# Refining a nanobody against a Pedobacter RNA polymerase alpha C-terminal domain protein

The starting design was a 120-residue nanobody (VHH) that sat against a mostly helical surface of its target, an RNA polymerase alpha subunit C-terminal domain-containing protein from Pedobacter.

Target sequence: MQEKRQGNEGFLDRAIDQLPVSDHFKNKSVELGFSTIRNITDLGWGKVMKLNGFCYSWFNELVKLLKNQGLLELLETK

Starting nanobody: EVQLAESGGGLVEPGGSLRLSCAASGRIGGIYILGWGRQAPGKQRELVATIFEDGITLYVDSVKGRFTISRDNAKNTVYLQMNSLKPEDTAVYYCNADYSDVGGRWSKSWGQGTQVTVSS

This is the structural model for those sequences.
Amino acid sequence: MQEKRQGNEGFLDRAIDQLPVSDHFKNKSVELGFSTIRNITDLGWGKVMKLNGFCYSWFNELVKLLKNQGLLELLETK
Amino acid sequence: EVQLAESGGGLVEPGGSLRLSCAASGRIGGIYILGWGRQAPGKQRELVATIFEDGITLYVDSVKGRFTISRDNAKNTVYLQMNSLKPEDTAVYYCNADYSDVGGRWSKSWGQGTQVTVSS
Repeated sequence: MQEKRQGNEGFLDRAIDQLPVSDHFKNKSVELGFSTIRNITDLGWGKVMKLNGFCYSWFNELVKLLKNQGLLELLETK
Repeated sequence: EVQLAESGGGLVEPGGSLRLSCAASGRIGGIYILGWGRQAPGKQRELVATIFEDGITLYVDSVKGRFTISRDNAKNTVYLQMNSLKPEDTAVYYCNADYSDVGGRWSKSWGQGTQVTVSS
């Protein structure tokens, strides 16, 4: 089966609580006010690192998740 | 605590290149990232580039393609290769380090800065 573009865009808009991520990542994302990965990438890494309540372990998981999906550059486009 | 010492700043013509270095010393342990920020006259400090211990990098759009961040973990040193410099890159450049502290909270240290001036 050919990989479809829908899979990557679906990933960005899927509820974070439905992603294969740790409970810590899910809980912290809610605390920071994020429902989807697109909510986070729309801010960009500079603003993300300045968020009130920013947590390094959450950010490290985010970056590795995006890298594994080939989407890390989306943190850099803002 | 971590101490950061920058070097390599200077005066350069537009289109030129500089290489900044920053040596990190002190209690460097745990998960951390190193990076560069800059502050132009009259402006707030902005993050420019960051590099994770495993080599993952992030850049702001204004420098992507022109600046390259790298690190030498054996020397606890981070570098910023700056090519195709423009007058708007004129700023004091600050090295920074971000750590995971006890309990998973991060801490940040900044160096004293090195001046980069891009001018004919």

All structures and binding effects here are a computational model's best guesses, and none was measured. Numbering is sequential along each chain and follows no antibody scheme.

The nanobody's Leu47, Thr50, Leu58 and Val60 gathered around target Trp45. In CDR2, Phe52 and Ile56 lay against target Val63 and its neighbours, Asp54 paired with target Lys64, and the Tyr59 backbone hydrogen-bonded to target Trp45 and Glu76. The nanobody's own Lys64 formed a salt bridge with that glutamate. Ile33 in CDR1 met target Met49 and Tyr56, while Trp106 in CDR3 rested on target Phe54.

Each step edited the best nanobody so far, called the template. Residues belong to the nanobody unless marked as the target's.

## Step 1: Position 58

With lysine in place of Leu58, the nanobody was predicted to grip the target far more loosely than the template did. This CDR2 leucine had nestled against target Trp45, Leu72 and Glu76, whereas the variant could not be placed reliably. Burying a charge among those nonpolar surfaces probably cost more than the nearby glutamate could repay.

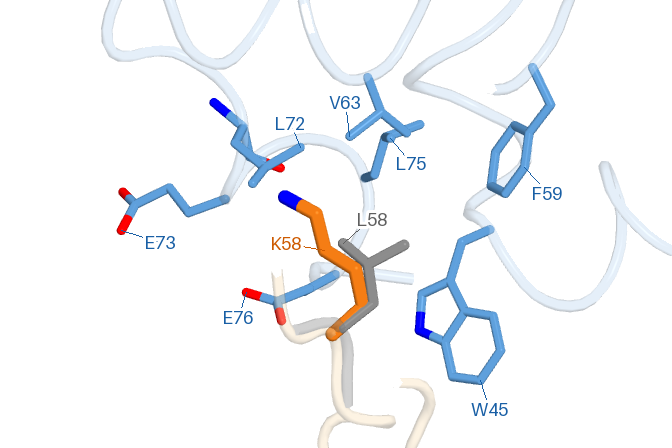
Lysine (orange) in place of Leu58 (gray), overlaid on the template's pose, with target residues including Trp45, Leu72 and Glu76 in blue. Each close-up shows one of several predicted models, with close polar atoms joined by dashes; some don't hold up in repeat predictions, and the text doesn't count them.

## Step 2: Position 54

The variant with arginine in place of Asp54 lost a great deal of predicted affinity. The aspartate had formed a salt bridge with target Lys64, and no dependable binding arrangement emerged with arginine. Reversing the charge presumably turned attraction into repulsion.

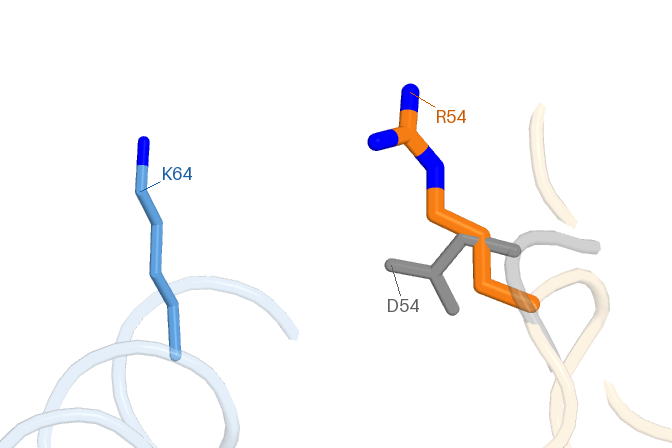
Arginine in place of Asp54, shown with target Lys64.

## Step 3: Positions 31 and 59

Tryptophan in place of Ile31 was evaluated with methionine in place of Tyr59, and the pair badly hurt modelled binding. Position 31 in CDR1 had no stable contact before or after. The backbone at 59 kept its hydrogen bond to target Glu76 but lost the one to target Trp45. The tyrosine may have helped position that backbone, although either edit could have caused the decline.

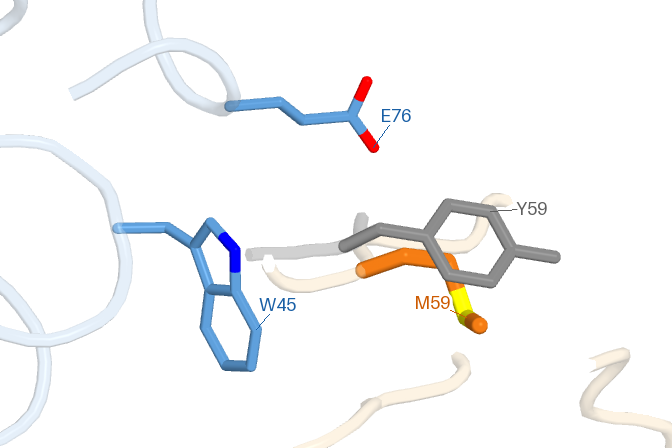
Methionine in place of Tyr59, shown with target Trp45 and Glu76.

## Step 4: Position 33

According to the model, arginine in place of Ile33 likely diminished binding. The isoleucine had touched target Met49 and Tyr56, but arginine kept only the methionine. Trp106 meanwhile traded target Phe54 for Tyr56. A long, charged side chain seemed a poorer match for this largely nonpolar patch than a compact, branched one.

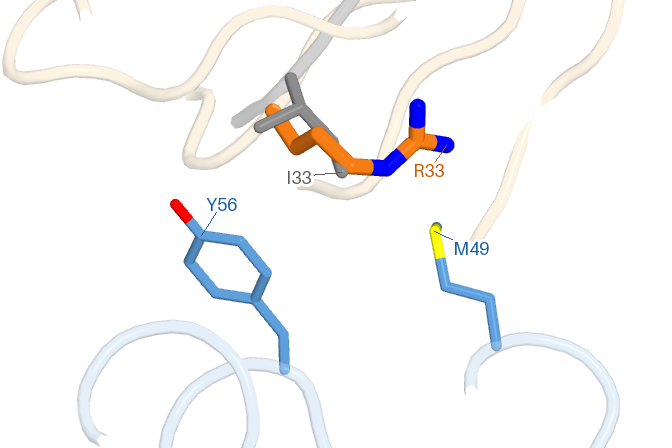
Arginine in place of Ile33, shown with target Met49 and Tyr56.

## Step 5: Positions 54 and 59

The computed effect of lysine in place of Asp54, together with arginine in place of Tyr59, was strongly detrimental. Arg59 preserved the backbone hydrogen bonds, and Trp106 gained contact with target Tyr56. Lys54, however, lost the salt bridge to target Lys64 and found no lasting partner. Step 2 made the charge reversal the natural suspect, without clearing Arg59.

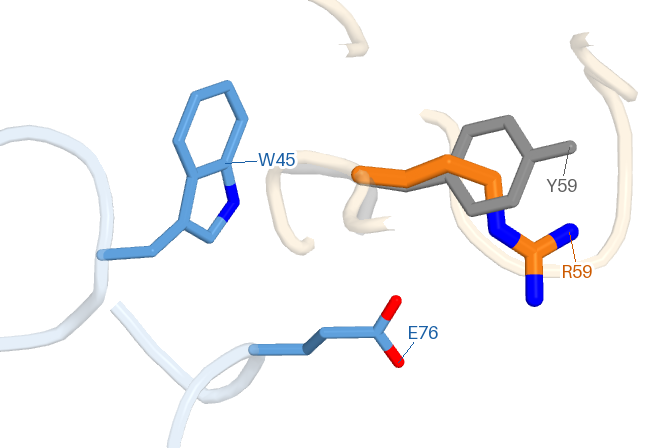
Arginine in place of Tyr59, shown with target Trp45 and Glu76.

## Step 6: Positions 58 and 104

Next came phenylalanine in place of both Leu58 and Gly104: predicted binding worsened sharply. Phe58 still met target Trp45 and Leu72 and reached target Val63 and Leu75, but it left target Glu76, as did the Tyr59 backbone hydrogen bond. Position 104 in CDR3 had no steady contact in either form. The larger ring may have nudged CDR2 out of place, though the edits were not separated.

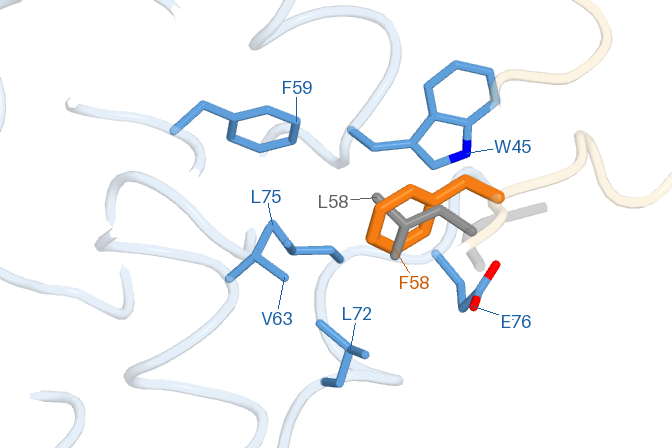
Phenylalanine in place of Leu58, shown with target residues including Trp45, Val63, Leu72 and Leu75.

## Step 7: Positions 32 and 57

With asparagine in place of Tyr32 and arginine in place of Thr57, the expected grip was much looser than the template's. Asn32 sat more firmly against target Tyr56 than the tyrosine had, while Arg57 gave up the threonine's faint contact with target Leu72 and Glu76. Ile33 also lost target Met49, and the Tyr59 backbone lost its bond to target Glu76. These indirect losses may have outweighed the local gain.

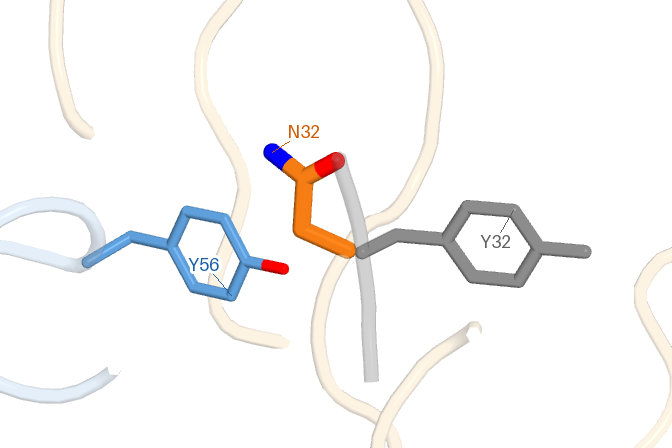
Asparagine in place of Tyr32, shown with target Tyr56.

## Step 8: Positions 33 and 104

The variant with threonine in place of both Ile33 and Gly104 roughly kept the template's predicted affinity. Thr33, branched like isoleucine but smaller, held target Tyr56 and released target Met49. Thr104 made no stable contact, while Trp106 added target Cys55 and Tyr56. Gains and losses perhaps cancelled, and the starting design remained the template.

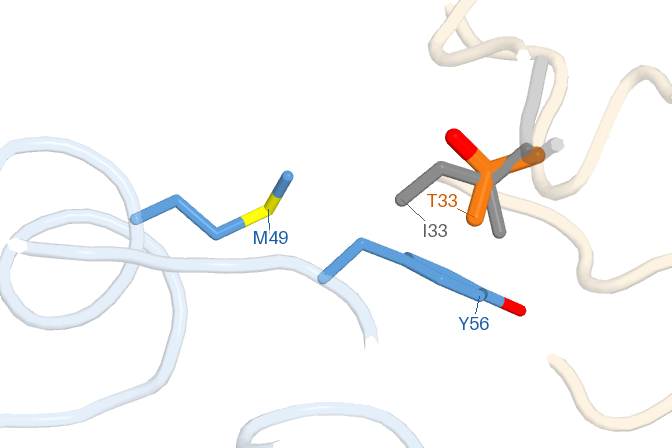
Threonine in place of Ile33, shown with target Met49 and Tyr56.

## Step 9: Position 106

Tyrosine in place of Trp106 helped binding in the model. The tryptophan had leaned on target Phe54, and the tyrosine touched both that residue and target Tyr56. The smaller ring may have fitted more comfortably against these aromatic side chains. This variant became the template.

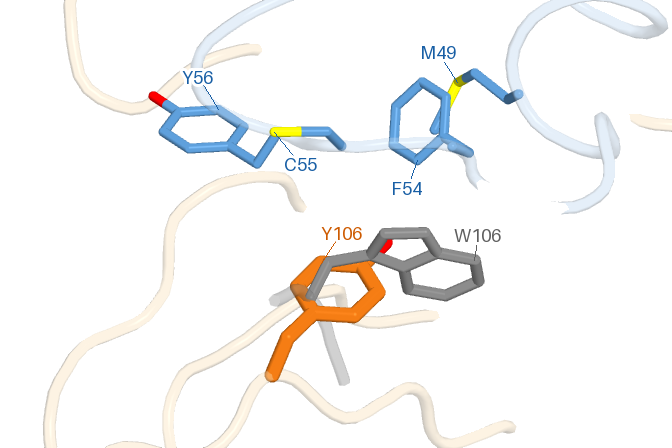
Tyrosine in place of Trp106, shown with target Met49, Phe54, Cys55 and Tyr56.

## Step 10: Position 31

From what the model said, glycine in place of Ile31 likely weakened binding. The isoleucine had no steady contact, and glycine only grazed target Tyr56. Elsewhere, contacts present in the new template disappeared: Tyr32 and Phe52 came off target Tyr56, and Leu47 came off target Lys50. Ile31 may have supported the shape of CDR1 in a way that flexible glycine could not.

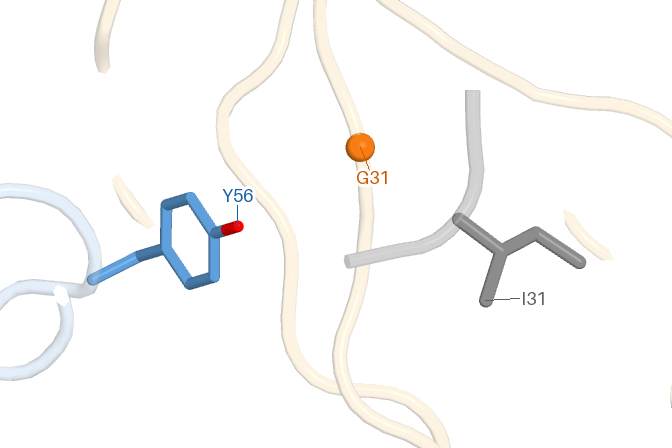
Glycine in place of Ile31, shown with target Tyr56 and the earlier nanobody overlaid on the new pose.

## Step 11: Positions 58 and 59

The effect of lysine in place of both Leu58 and Tyr59 on predicted binding was severely detrimental. In the template, Leu58 was surrounded by target Trp45, Phe59, Leu72, Leu75 and Glu76, beside the backbone hydrogen bonds of Tyr59. The variant had no trustworthy placement. As in step 1, a charge in this hydrophobic pocket was a plausible cause.

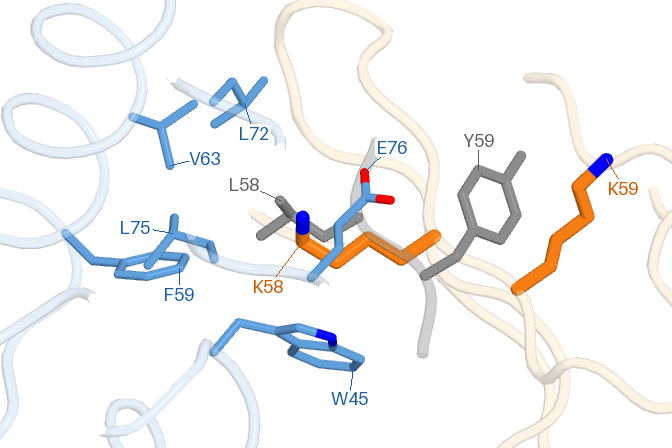
Lysine in place of Leu58 and Tyr59, shown with target residues including Trp45, Phe59, Leu72 and Glu76.

## Step 12: Positions 31 and 52

With glycine in place of Ile31 and leucine in place of Phe52, the nanobody was predicted to grip about as tightly as the template, which was retained. Leu52 kept target Val63 and exchanged target Tyr56 and Phe59 for Asn60. Gly31 brushed target Tyr56, Tyr32 lost its contact there, and the Asp54 salt bridge disappeared. Since Gly31 alone had been unfavorable, Leu52 apparently compensated, though the contacts did not show how.

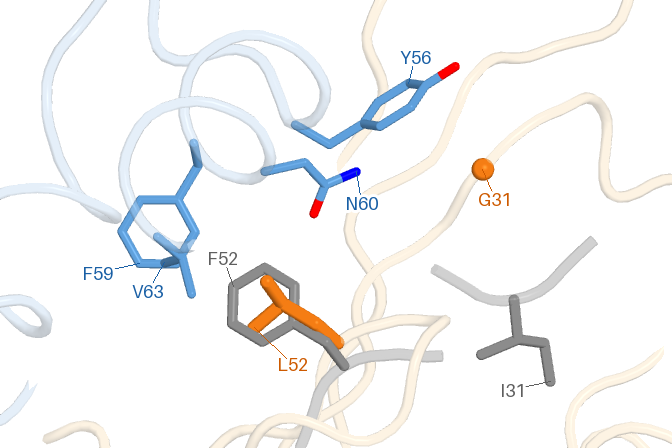
Leucine in place of Phe52 and glycine in place of Ile31, shown with target Tyr56, Phe59, Asn60 and Val63.

## Step 13: Position 50

The variant with arginine in place of Thr50 suffered a large loss of computed affinity. Arginine kept the threonine's contact with target Trp45 and added target Met49, but Leu58 lost target Leu75. A bulky, charged group probably suited this nonpolar site poorly and disturbed the neighbouring leucine.

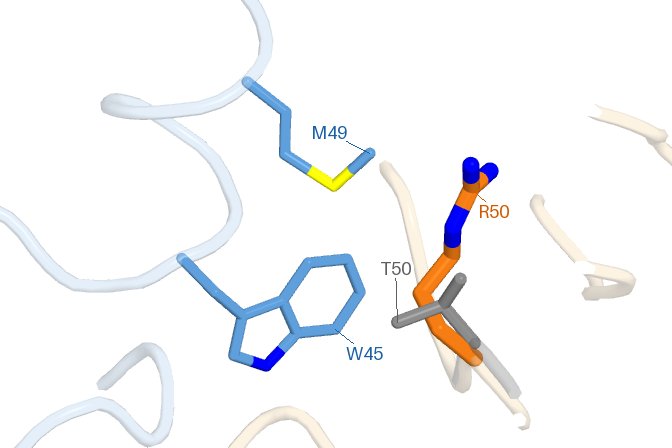
Arginine in place of Thr50, shown with target Trp45 and Met49.

## Step 14: Positions 50 and 52

Isoleucine in place of Thr50 was evaluated with leucine in place of Phe52, and together they helped predicted binding. Ile50 extended beyond target Trp45 to Met49 and Phe59. Leu52 held target Tyr56 and Val63 while giving up Phe59, and Leu47 lost target Gly46 and Lys50.

Isoleucine keeps threonine's branching but offers more hydrocarbon, and the smaller residue at 52 may have left it room to reach target Phe59. Neither edit was tried alone, so the credit belonged to the pair. Both joined Tyr106 in the template.

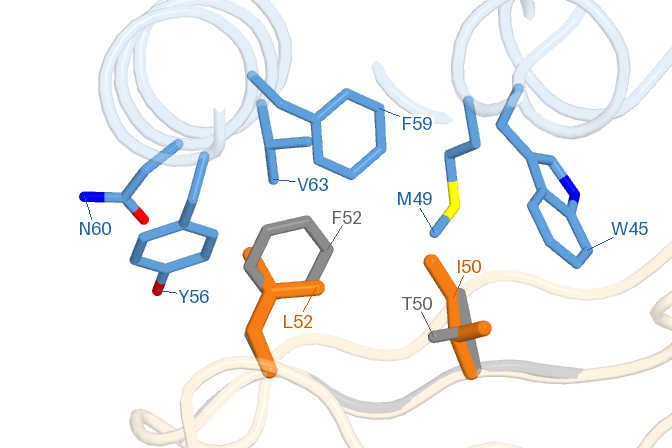
Isoleucine in place of Thr50 and leucine in place of Phe52, shown with target residues including Trp45, Met49, Tyr56 and Phe59.

## Step 15: Position 50

The model indicated that phenylalanine in place of Ile50 likely diminished binding a great deal. The ring touched the same target residues, Trp45, Met49 and Phe59. However, Asp54 lost its salt bridge, and both Leu58 and the Tyr59 backbone parted from target Glu76. The extra bulk presumably wedged CDR2 away from the surface.

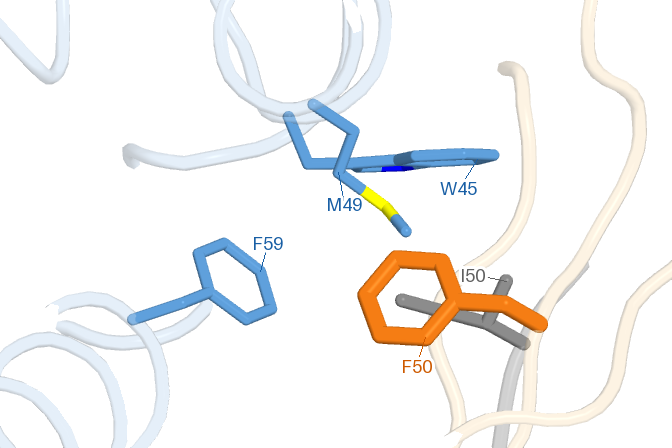
Phenylalanine in place of Ile50, shown with target Trp45, Met49 and Phe59.

## Step 16: Positions 56 and 58

The modelled effect of tyrosine in place of Ile56, with methionine in place of Leu58, was highly unfavorable. Tyr56 kept target Lys67 but traded target Val63 for Leu72, while Met58 retained the leucine's partners except target Glu76. The Tyr59 backbone also lost that glutamate, and Val60 left target Trp45.

Asp54 switched its salt bridge from target Lys64 to Lys67. New hydrogen bonds linked the Arg45 backbone to target Lys50, and Lys108 to the backbone of target Met49. Such scattered changes suggested that the pair had shifted the nanobody into a poorer fit.

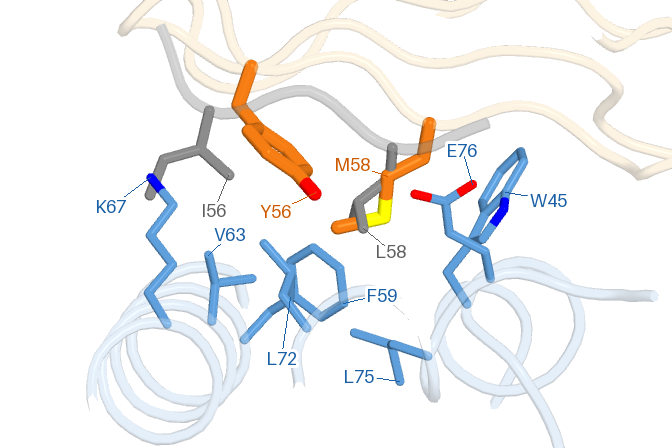
Tyrosine in place of Ile56 and methionine in place of Leu58, shown with target residues including Trp45, Val63, Lys67 and Leu72.

## Step 17: Positions 54 and 56

Here the edits were leucine in place of Asp54 and histidine in place of Ile56: predicted binding worsened, and the template stayed. His56 kept the contacts with target Val63 and Lys67, whereas Leu54 merely skimmed target Lys64. The missing salt bridge was a plausible cause, though histidine may also have been too polar beside the valine.

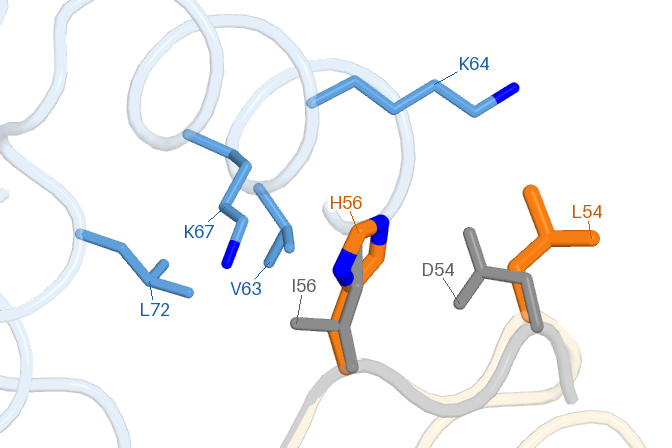
Leucine in place of Asp54 and histidine in place of Ile56, shown with target Val63, Lys64, Lys67 and Leu72.

## The resulting design and what the target wants

The best design came from step 14, with isoleucine in place of Thr50, leucine in place of Phe52 and tyrosine in place of Trp106. It was predicted to bind far better than the start, and its interface was modelled with confidence.

Final nanobody: EVQLAESGGGLVEPGGSLRLSCAASGRIGGIYILGWGRQAPGKQRELVAIILEDGITLYVDSVKGRFTISRDNAKNTVYLQMNSLKPEDTAVYYCNADYSDVGGRYSKSWGQGTQVTVSS

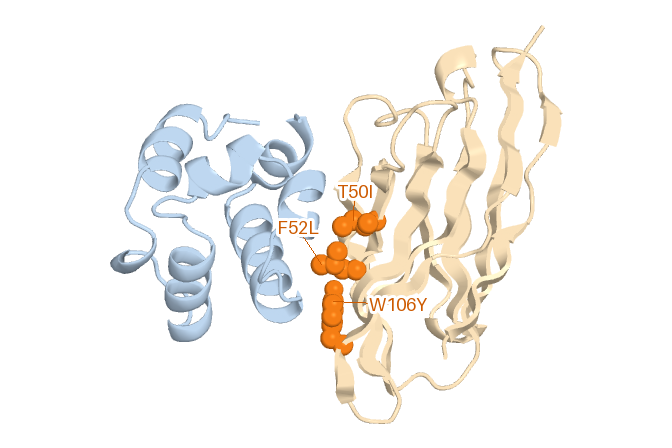
The whole final complex, with the target pale blue, the nanobody pale orange and the side chains that differ from the start as orange spheres.

The predictions favored an interface carried by CDR2, with medium-sized aliphatic side chains. Ile50 and Leu58 covered target Trp45 and Phe59, while Leu52 and Ile56 covered target Val63. Framework Leu47 and Val60 added packing around target Trp45.

Around that core, they favored an acidic residue at 54 facing target Lys64, and a backbone at 59 positioned to bond with target Trp45 and Glu76. The nanobody's Lys64, never edited, also paired with that glutamate. In CDR1, Tyr32 and a compact, branched residue at 33 met target Tyr56, perhaps supported by Ile31. Tyrosine was preferred to tryptophan at 106, although it was not among the final interface's contacts.

The predictions argued against positive charge at 33, 50, 54 or 58, and against phenylalanine at 50. Aromatic rings at 56 and 58 also fared poorly, though only in combined edits. Overall, they favored filling the hydrophobic patch snugly while leaving the polar contacts at its rim in place.